Student: A tryptophan on a strand stands out at this site on the target, 2-amino-4-hydroxy-6-hydroxymethyldihydropteridine pyrophosphokinase from Pseudomonadota. The binder is a nanobody, numbered sequentially rather than by an antibody scheme.

The target sequence: MLLIGIGANLPDREGRMPRHSVTAAIERLRTASSWSVDAVSRLWETAPVPISDQPWYVNAVVAAKTTLGVGEILNSLHDIENDFGRTRNRRWEARILDLDLLAHGPLVCGRDQLREPVVPHPRLAERAFVLLPLAEVAPGWRHPATGETVEAMIARLDPGQICRPLEA

The starting binder: QVQLVESGGGLVQPGGSLRLSCAASGRLDDYAWINWVRQPPGKGLEWVSGIYPAINLITYADSVEGRFTIIRDNDKKMVYLQMTSLKTEDTAVYYCARTYLNGGEFDYEGQGTQVTVSS

Here is the predicted structure of the unmutated complex.
């Protein structure tokens, strides 16, 4: 099972809100030849940390099947990110869309060797904006390194995070 | 919007039992915690118990564990709090509320239901 995280917190070049970019990214993932999408979470919104007037993130998680290796998966994700481009937050530095490789089946790599990338994603178990949508697409999913279920990870999250479904 | 409405409170003696009800106006989000919280007289809200419906994961505050049982009836869109061995410190207004994180910010709209434990 391939798990992909999606995030955006900035308007695109046409001023459209982050929910548009996340929705468009989901459709782009559905049409990519690199994998077959099995499930898509709801959109979730996450408050900035610390709480402020900064834009909220919009997040989703996608579950897919693929025969590709990690390097090929990352190249495909980076190509999609690049197609969405950048926006003026500091003229040219802010990326409109973030795509993260969260997990790839039982694979555990990069943690005890000098190899990149780190899989599963090293901060997955600490982030409500990953775990809450992940539980929707992969109920009972076990972290391949720890054996902990996604629901057990949610139960021990720091409750100071504010993350909720984006309203329709 | 789904609303949660509490009922079943009353006056009981110490050591008594009481069952509170939380009725939902529509379909509940299986990926949100449904919580019982309470407000003792002159105090703030304190969390009592919660259920995560997608997998029936249940948690309790230490002060009520072993005495209170949270129960879900999905067909009736009901969540109950079965309280036993009640103590005077259990006196409070009880609310049911939804959260996405265990122990997170509570979102409740009901008036609550009063539980009074006294001789």
């Amino acid at each position: 099972m391939l798990l992909i995280g999606i995030g955006a917190n900035l308007p695109d070049r046409e001023g459209r809100m982050p929910r548009h970019s996340v929705t468009a990214a989901i459709e782009r993932l559905r049409t990519a030849s690199s994998w077959s999408v099995d499930a898509v979470s709801r959109l979730w919104e996450t408050a900035p940390v610390p709480i402020s007037d900064q834009p909220w993130y919009v997040n989703a998680v996608v579950a897919a099947k693929t025969t590709l290796g990690v390097g090929e998966i990352l190249n495909s994700l980076h190509d999609i990110e690049n197609d969405f481009g950048r926006t003026r937050n500091r003229r040219w530095e802010a990326r409109i869309l973030d795509l993260d490789l969260l997990a790839h089946g039982p694979l555990v790599c990069g943690r005890d060797q000098l190899r990149e990338p780190v899989v599963p994603h090293p901060r997955l178990a600490e982030r409500a904006f990953v775990l809450l949508p992940l539980a929707e697409v992969a109920p009972g999913w076990r972290h391949p390194a720890t054996g902990e279920t996604v629901e057990a990870m949610i139960a021990r999250l720091d409750p100071g995070q504010i993350c909720r479904p984006l309203e329709a | 919007q789904v609303q949660l409405v509490e009922s079943g409170g009353g006056l009981v003696q110490p050591g008594g039992s009481l069952r509170l009800s939380c009725a939902a106006s529509g379909r509940l989000d299986d990926y949100a915690w449904i919580n019982w919280v309470r407000q003792p007289p002159g105090k703030g809200l304190e969390w009592v118990s919660g259920i995560y419906p997608a997998i029936n994961l249940i948690t309790y505050a230490d002060s009520v564990e072993g005495r209170f049982t949270i129960i879900r009836d999905n067909d009736k869109k009901m969540v109950y709090l079965q309280m036993t061995s009640l103590k005077t410190e259990d006196t409070a207004v009880y609310y049911c509320a939804r959260t996405y994180l265990n122990g997170g910010e509570f979102d409740y709209e009901g008036q609550g239901t009063q539980v009074t434990v006294s001789s």

How do we judge a substitution?

Tutor: Each candidate is compared with the template, the best design so far. Structures and changes in binding alike are computed here, not measured at the bench.

Student: What does D29A+Y52T do to the starting binder?

Tutor: It ranks far lower. Binder D29 forms a salt bridge with target R42, and binder Y52 rests against target E151. The candidate has no reliable pose, perhaps because it loses a charge, an aromatic ring, or both. The starting binder stays the template.

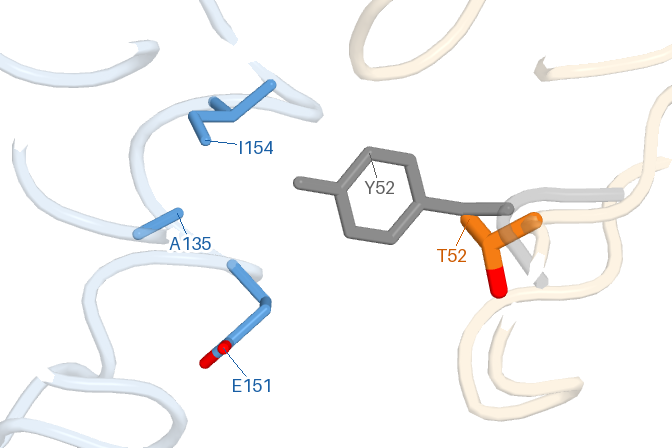
Y52T is laid onto the template's pose near target A135, E151 and I154, with the old side chain gray, the new one orange and target residues blue. These views use one predicted model apiece and draw its polar contacts as dashes; the discussion ignores those that don't recur across predictions.

Student: What about L101K+G103R?

Tutor: The calculation strongly disfavors it. Binder L101 sits among target A128, L132, L157, P159 and Q161, while binder G103 grazes P159. The new contacts are uncertain, but lysine's charge plausibly suits that mostly nonpolar patch poorly.

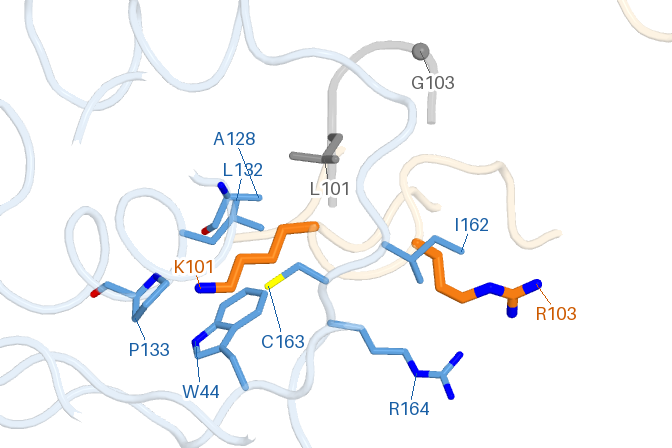
L101K+G103R is overlaid on the template's pose near target W44, A128 and L132.

Student: And I55L+G104R?

Tutor: It underperforms badly in silico. Binder I55 leans on target E151, and binder G104 just reaches target P159. No dependable placement emerges; arginine may restrict a loop that needs glycine's flexibility, though leucine's different branching could also matter.

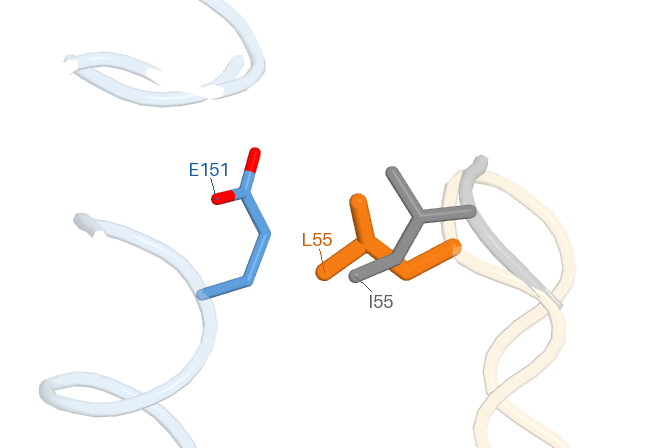
I55L is shown with target E151.

Student: How does Y31V+I55W fare?

Tutor: It ranks lower. Binder Y31 lies against the target's helical A135 and E136. Valine may be too short to cover them, or tryptophan too bulky beside target E151, but the pose is too uncertain to tell.

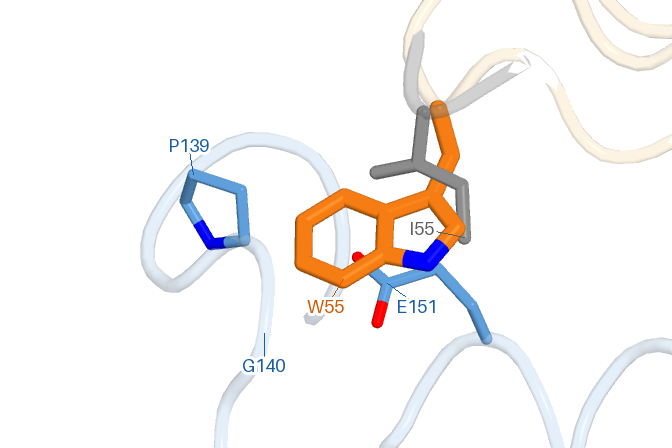
I55W is placed on the template's pose near target P139, G140 and E151.

Student: What happens with D29V+Y100I?

Tutor: This candidate ranks much lower. Binder Y100 lies on the target's strand residues W44, R164 and P165. Isoleucine lacks its flat ring, and valine cannot form a salt bridge with target R42. Either could explain why the candidate finds no clear position.

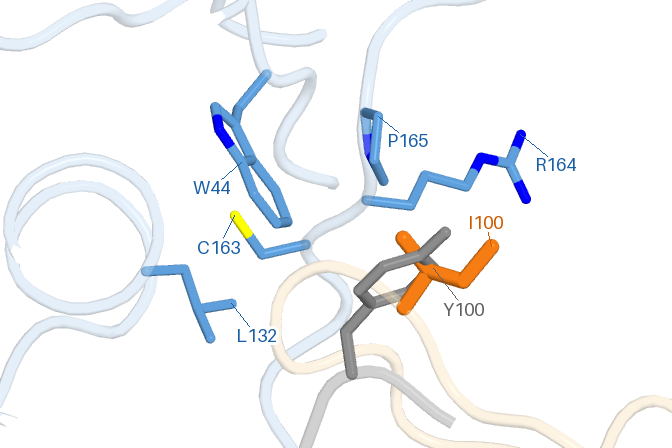
Y100I is overlaid on the template's pose beside target W44, R164 and P165.

Student: And D29N+Y31W?

Tutor: It is heavily disfavored by the calculation, and its contacts are unresolved. Asparagine keeps aspartate's size but drops the charge facing target R42, while tryptophan may crowd target A135 and E136, where tyrosine fits.

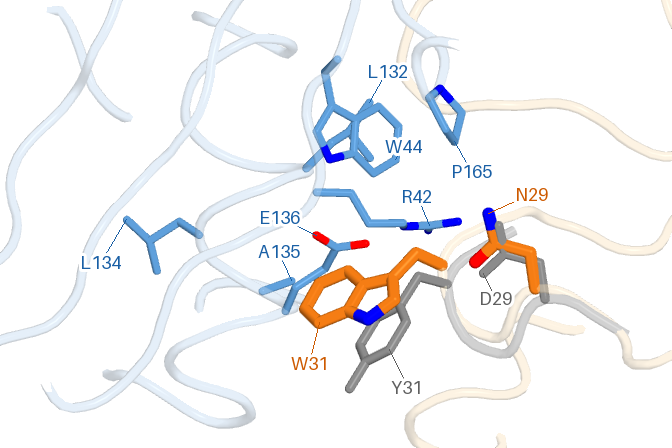
D29N+Y31W is laid onto the template's pose near target R42, A135 and E136.

Student: What comes of L101G+G103P?

Tutor: It underperforms in silico, with no trustworthy pose. Glycine removes the side chain that reaches target A128, L132 and L157, and proline constrains the binder's backbone near target P159. Lost packing and altered loop shape are both plausible causes.

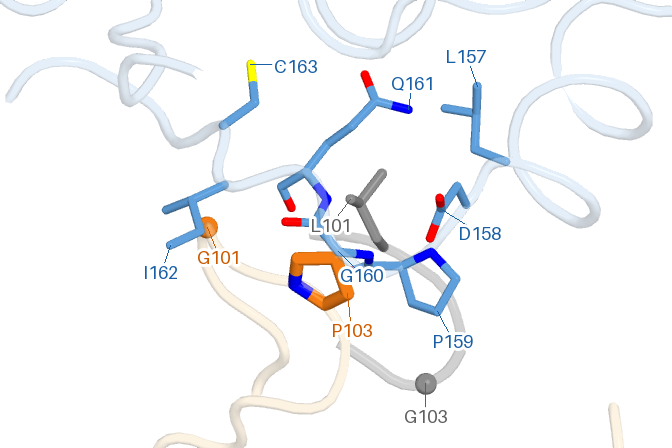
L101G+G103P is set on the template's pose near target L157, P159 and Q161.

Student: How about Y31F+Y100P?

Tutor: The calculation disfavors it. Phenylalanine removes only a hydroxyl near target A135 and E136, whereas proline replaces the aromatic ring against target W44. I suspect the proline, but the pose is unclear and neither substitution appears alone.

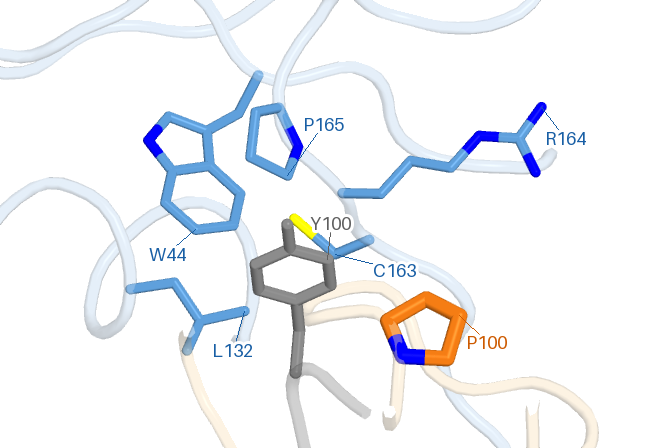
Y100P is overlaid on the template's pose by target W44, R164 and P165.

Student: Where does Y52L+L57I rank?

Tutor: Far below the template. Binder Y52 presses on target E151, which binder L57 only brushes. The candidate cannot be placed reliably. Both replacements of Y52 accompany large drops, hinting that its ring matters, though each has a companion substitution.

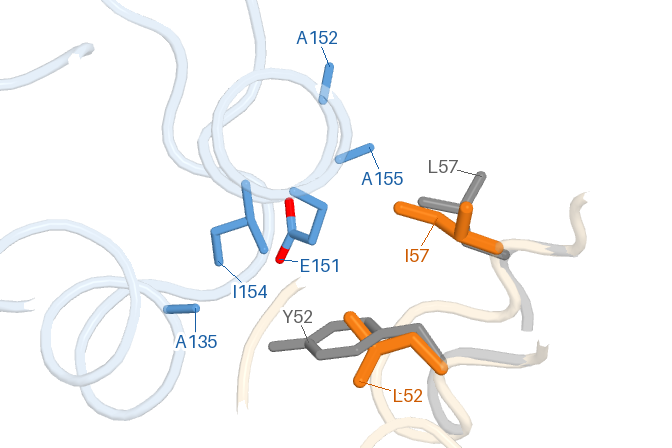
Y52L+L57I is laid onto the template's pose near target E151, I154 and A155.

Student: What does L57N+G104L give?

Tutor: A lower ranking. The original residues only skim target E151 and P159, respectively, and the new contacts are uncertain. Such light touches do not explain the drop.

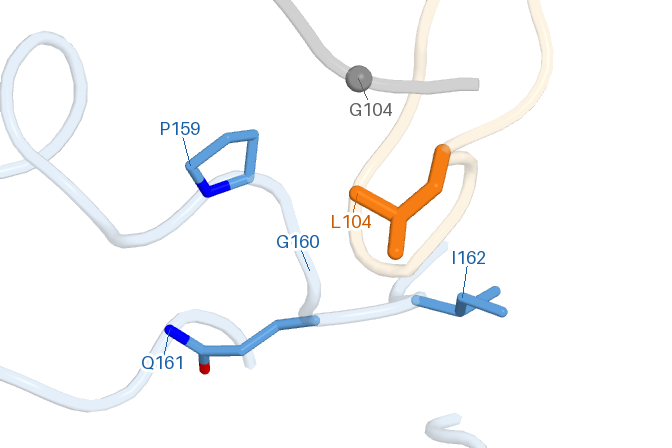
G104L is placed on the template's pose beside target P159, G160 and Q161.

Student: And N102G+D107K?

Tutor: It underperforms by a wide margin in silico. Binder N102 rests on target A155, while binder D107 has no consistent target partner. With no settled pose, I can only suggest that glycine gives up packing or that the charge reversal disturbs the loop.

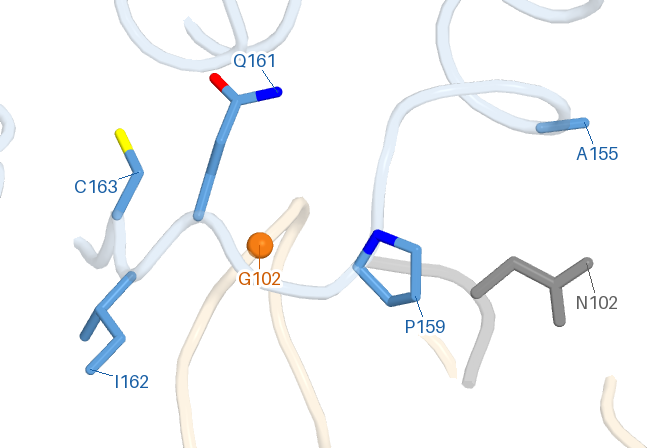
N102G is overlaid on the template's pose near target A155, P159 and Q161.

Student: How does I55N+G103W compare?

Tutor: It ranks lower, and its placement is doubtful. Asparagine offers less nonpolar surface to the carbon atoms of target E151, and tryptophan adds bulk where glycine grazes target P159. Either might be costly.

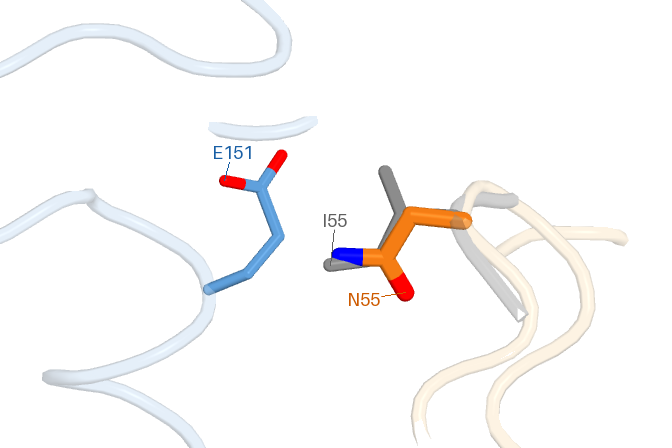
I55N is set on the template's pose beside target E151.

Student: What about G103R+G104V?

Tutor: The pair is disfavored by the calculation. Both binder glycines make only glancing contact with target P159, yet replacing them leaves no convincing pose. Their value may lie in the backbone conformations they allow.

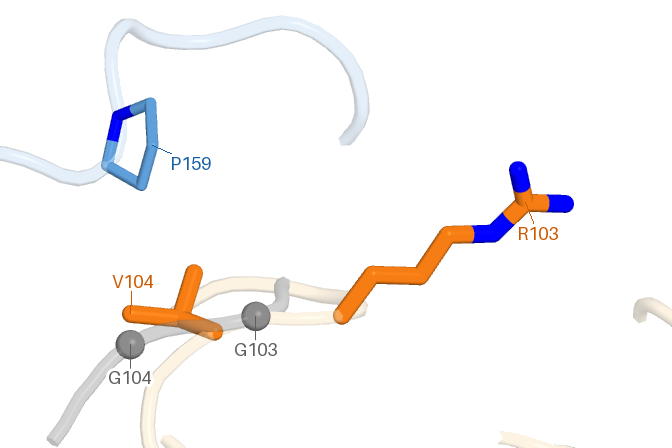
G103R+G104V is shown with target P159.

Student: And A32L+I55L?

Tutor: It ranks far lower, without a dependable pose. Binder A32 has no lasting target contact, while binder I55 meets target E151. Both candidates containing I55L fall sharply, which casts suspicion on leucine's shape there without isolating it.

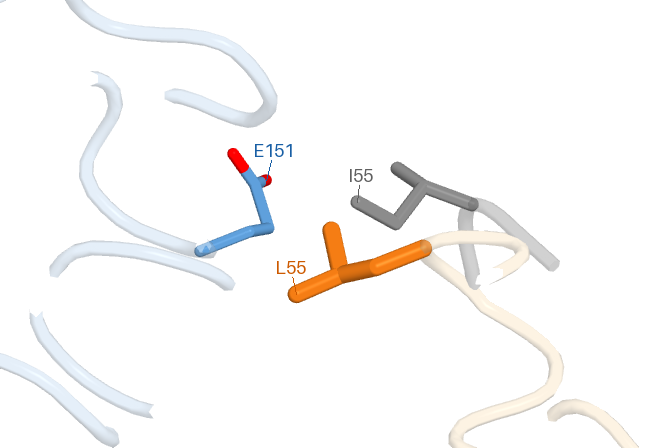
I55L is laid onto the template's pose next to target E151.

Student: How does G103N+D107K do?

Tutor: It underperforms severely in silico. Binder G103 only brushes target P159, binder D107 has no regular partner on the target, and the candidate's position is unresolved, so the contacts leave the drop unexplained. Both candidates with D107K fall a long way, which may implicate the charge reversal, although this one also loses a flexible glycine.

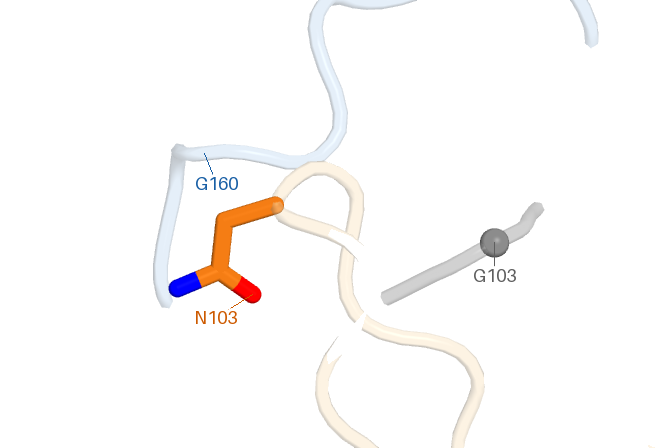
G103N is overlaid on the template's pose beside target G160.

Student: What is the result for D29Q+N102M?

Tutor: The calculation strongly disfavors it, so the starting binder is still the template. The old residues meet target R42 and A155, respectively; where the new ones sit is uncertain. Every candidate that removes the charge of binder D29 drops steeply, so the lost salt bridge is a reasonable suspect.

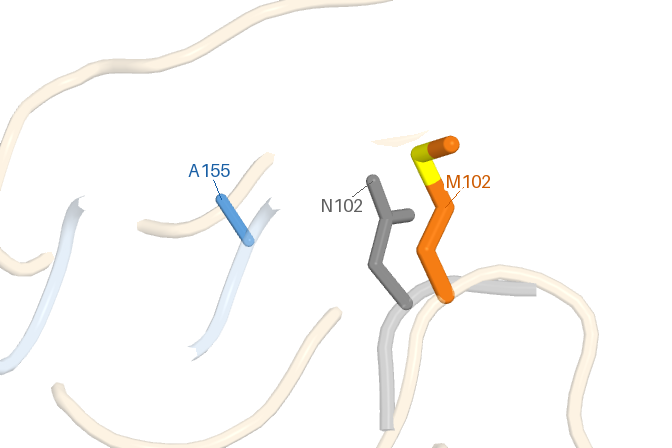
N102M is shown with target A155.

Student: And Y100W+N102L?

Tutor: It outperforms the template by a wide margin in silico and takes its place. Binder W100 lies on target W44, R164 and P165, just as the tyrosine does, and binder L102 keeps the contact with target A155. Since the partners are the same, the gain may come from a closer fit. Tryptophan offers a broader flat face to the target's rings and arginine, and leucine gives the alanine's methyl group a nonpolar neighbor. The substitutions arrive together, so neither can claim the credit alone. Methionine at binder position 102 is nonpolar too, but its pairing with D29Q could mask any benefit.

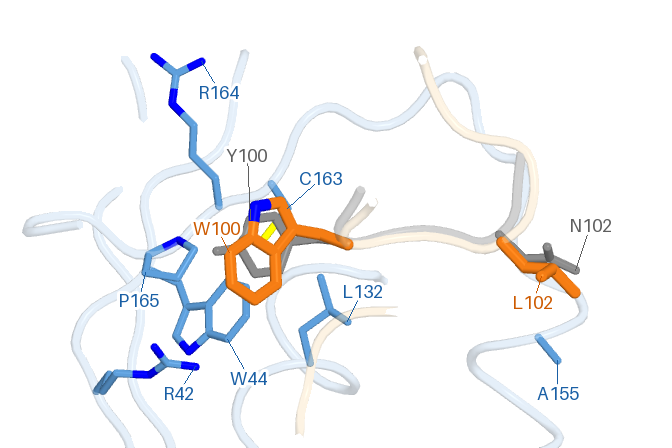
Y100W+N102L is shown with target W44, A155, R164 and P165.

Student: What does D30E+A32Q do to that template?

Tutor: It ranks higher and becomes the template, carrying Y100W+N102L with it. Neither binder position 30 nor 32 touches the target consistently, before or after, so the contacts do not account for the gain. Glutamate keeps the negative charge on a longer side chain, and glutamine adds a polar group. They might adjust the loop that presents binder D29 and Y31, but that is only an inference, and their effects cannot be separated.

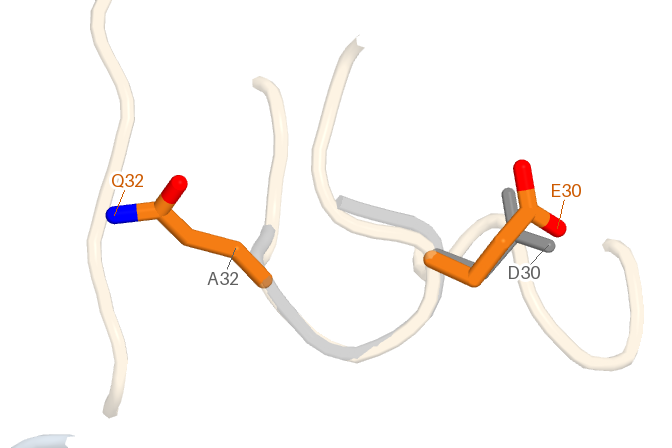
D30E+A32Q is shown on the binder, with no target residue close enough to be drawn.

Student: Which design is best overall?

Tutor: The one carrying D30E+A32Q+Y100W+N102L. It ranks far higher than the starting binder, and its interface is predicted with moderate confidence. It keeps the starting contacts, and binder L57 now rests more fully against target E151.

The final binder: QVQLVESGGGLVQPGGSLRLSCAASGRLDEYQWINWVRQPPGKGLEWVSGIYPAINLITYADSVEGRFTIIRDNDKKMVYLQMTSLKTEDTAVYYCARTWLLGGEFDYEGQGTQVTVSS

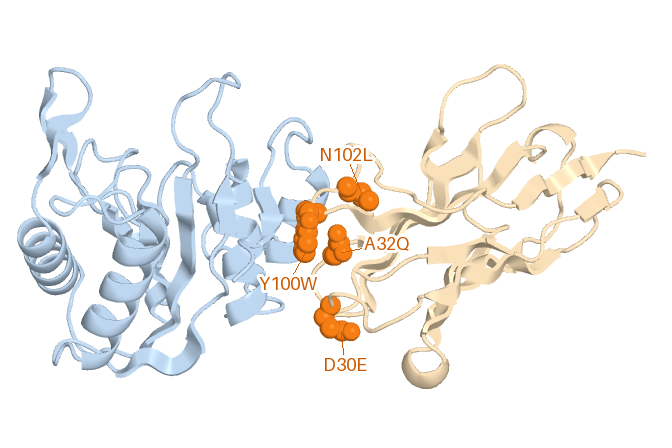
The whole final complex is shown with the target pale blue, the binder pale orange and the side chains that differ from the start as orange spheres.

Student: So what does this target want from a binder?

Tutor: The predictions favor a large aromatic side chain at binder position 100, lying over target W44, R164 and P165. Next to it, they favor leucine at binder position 101 for the mostly nonpolar patch around target A128, L132 and L157, and leucine at 102, which joins binder W33 against target A155. They also favor a negative charge at binder position 29 facing target R42, tyrosine at 31 over target A135 and E136, and binder Y52, I55 and L57 gathered around target E151.

The calculation disfavors candidates that neutralize binder D29, remove the aromatic ring at 52 or 100, put lysine or glycine at 101, replace I55 or the glycines at 103 and 104, or reverse the charge at 107. Even modest swaps such as I55L deserve caution. Because every candidate changes two residues at once, each of these preferences is inferred from pairs, and any gain in binding remains a prediction.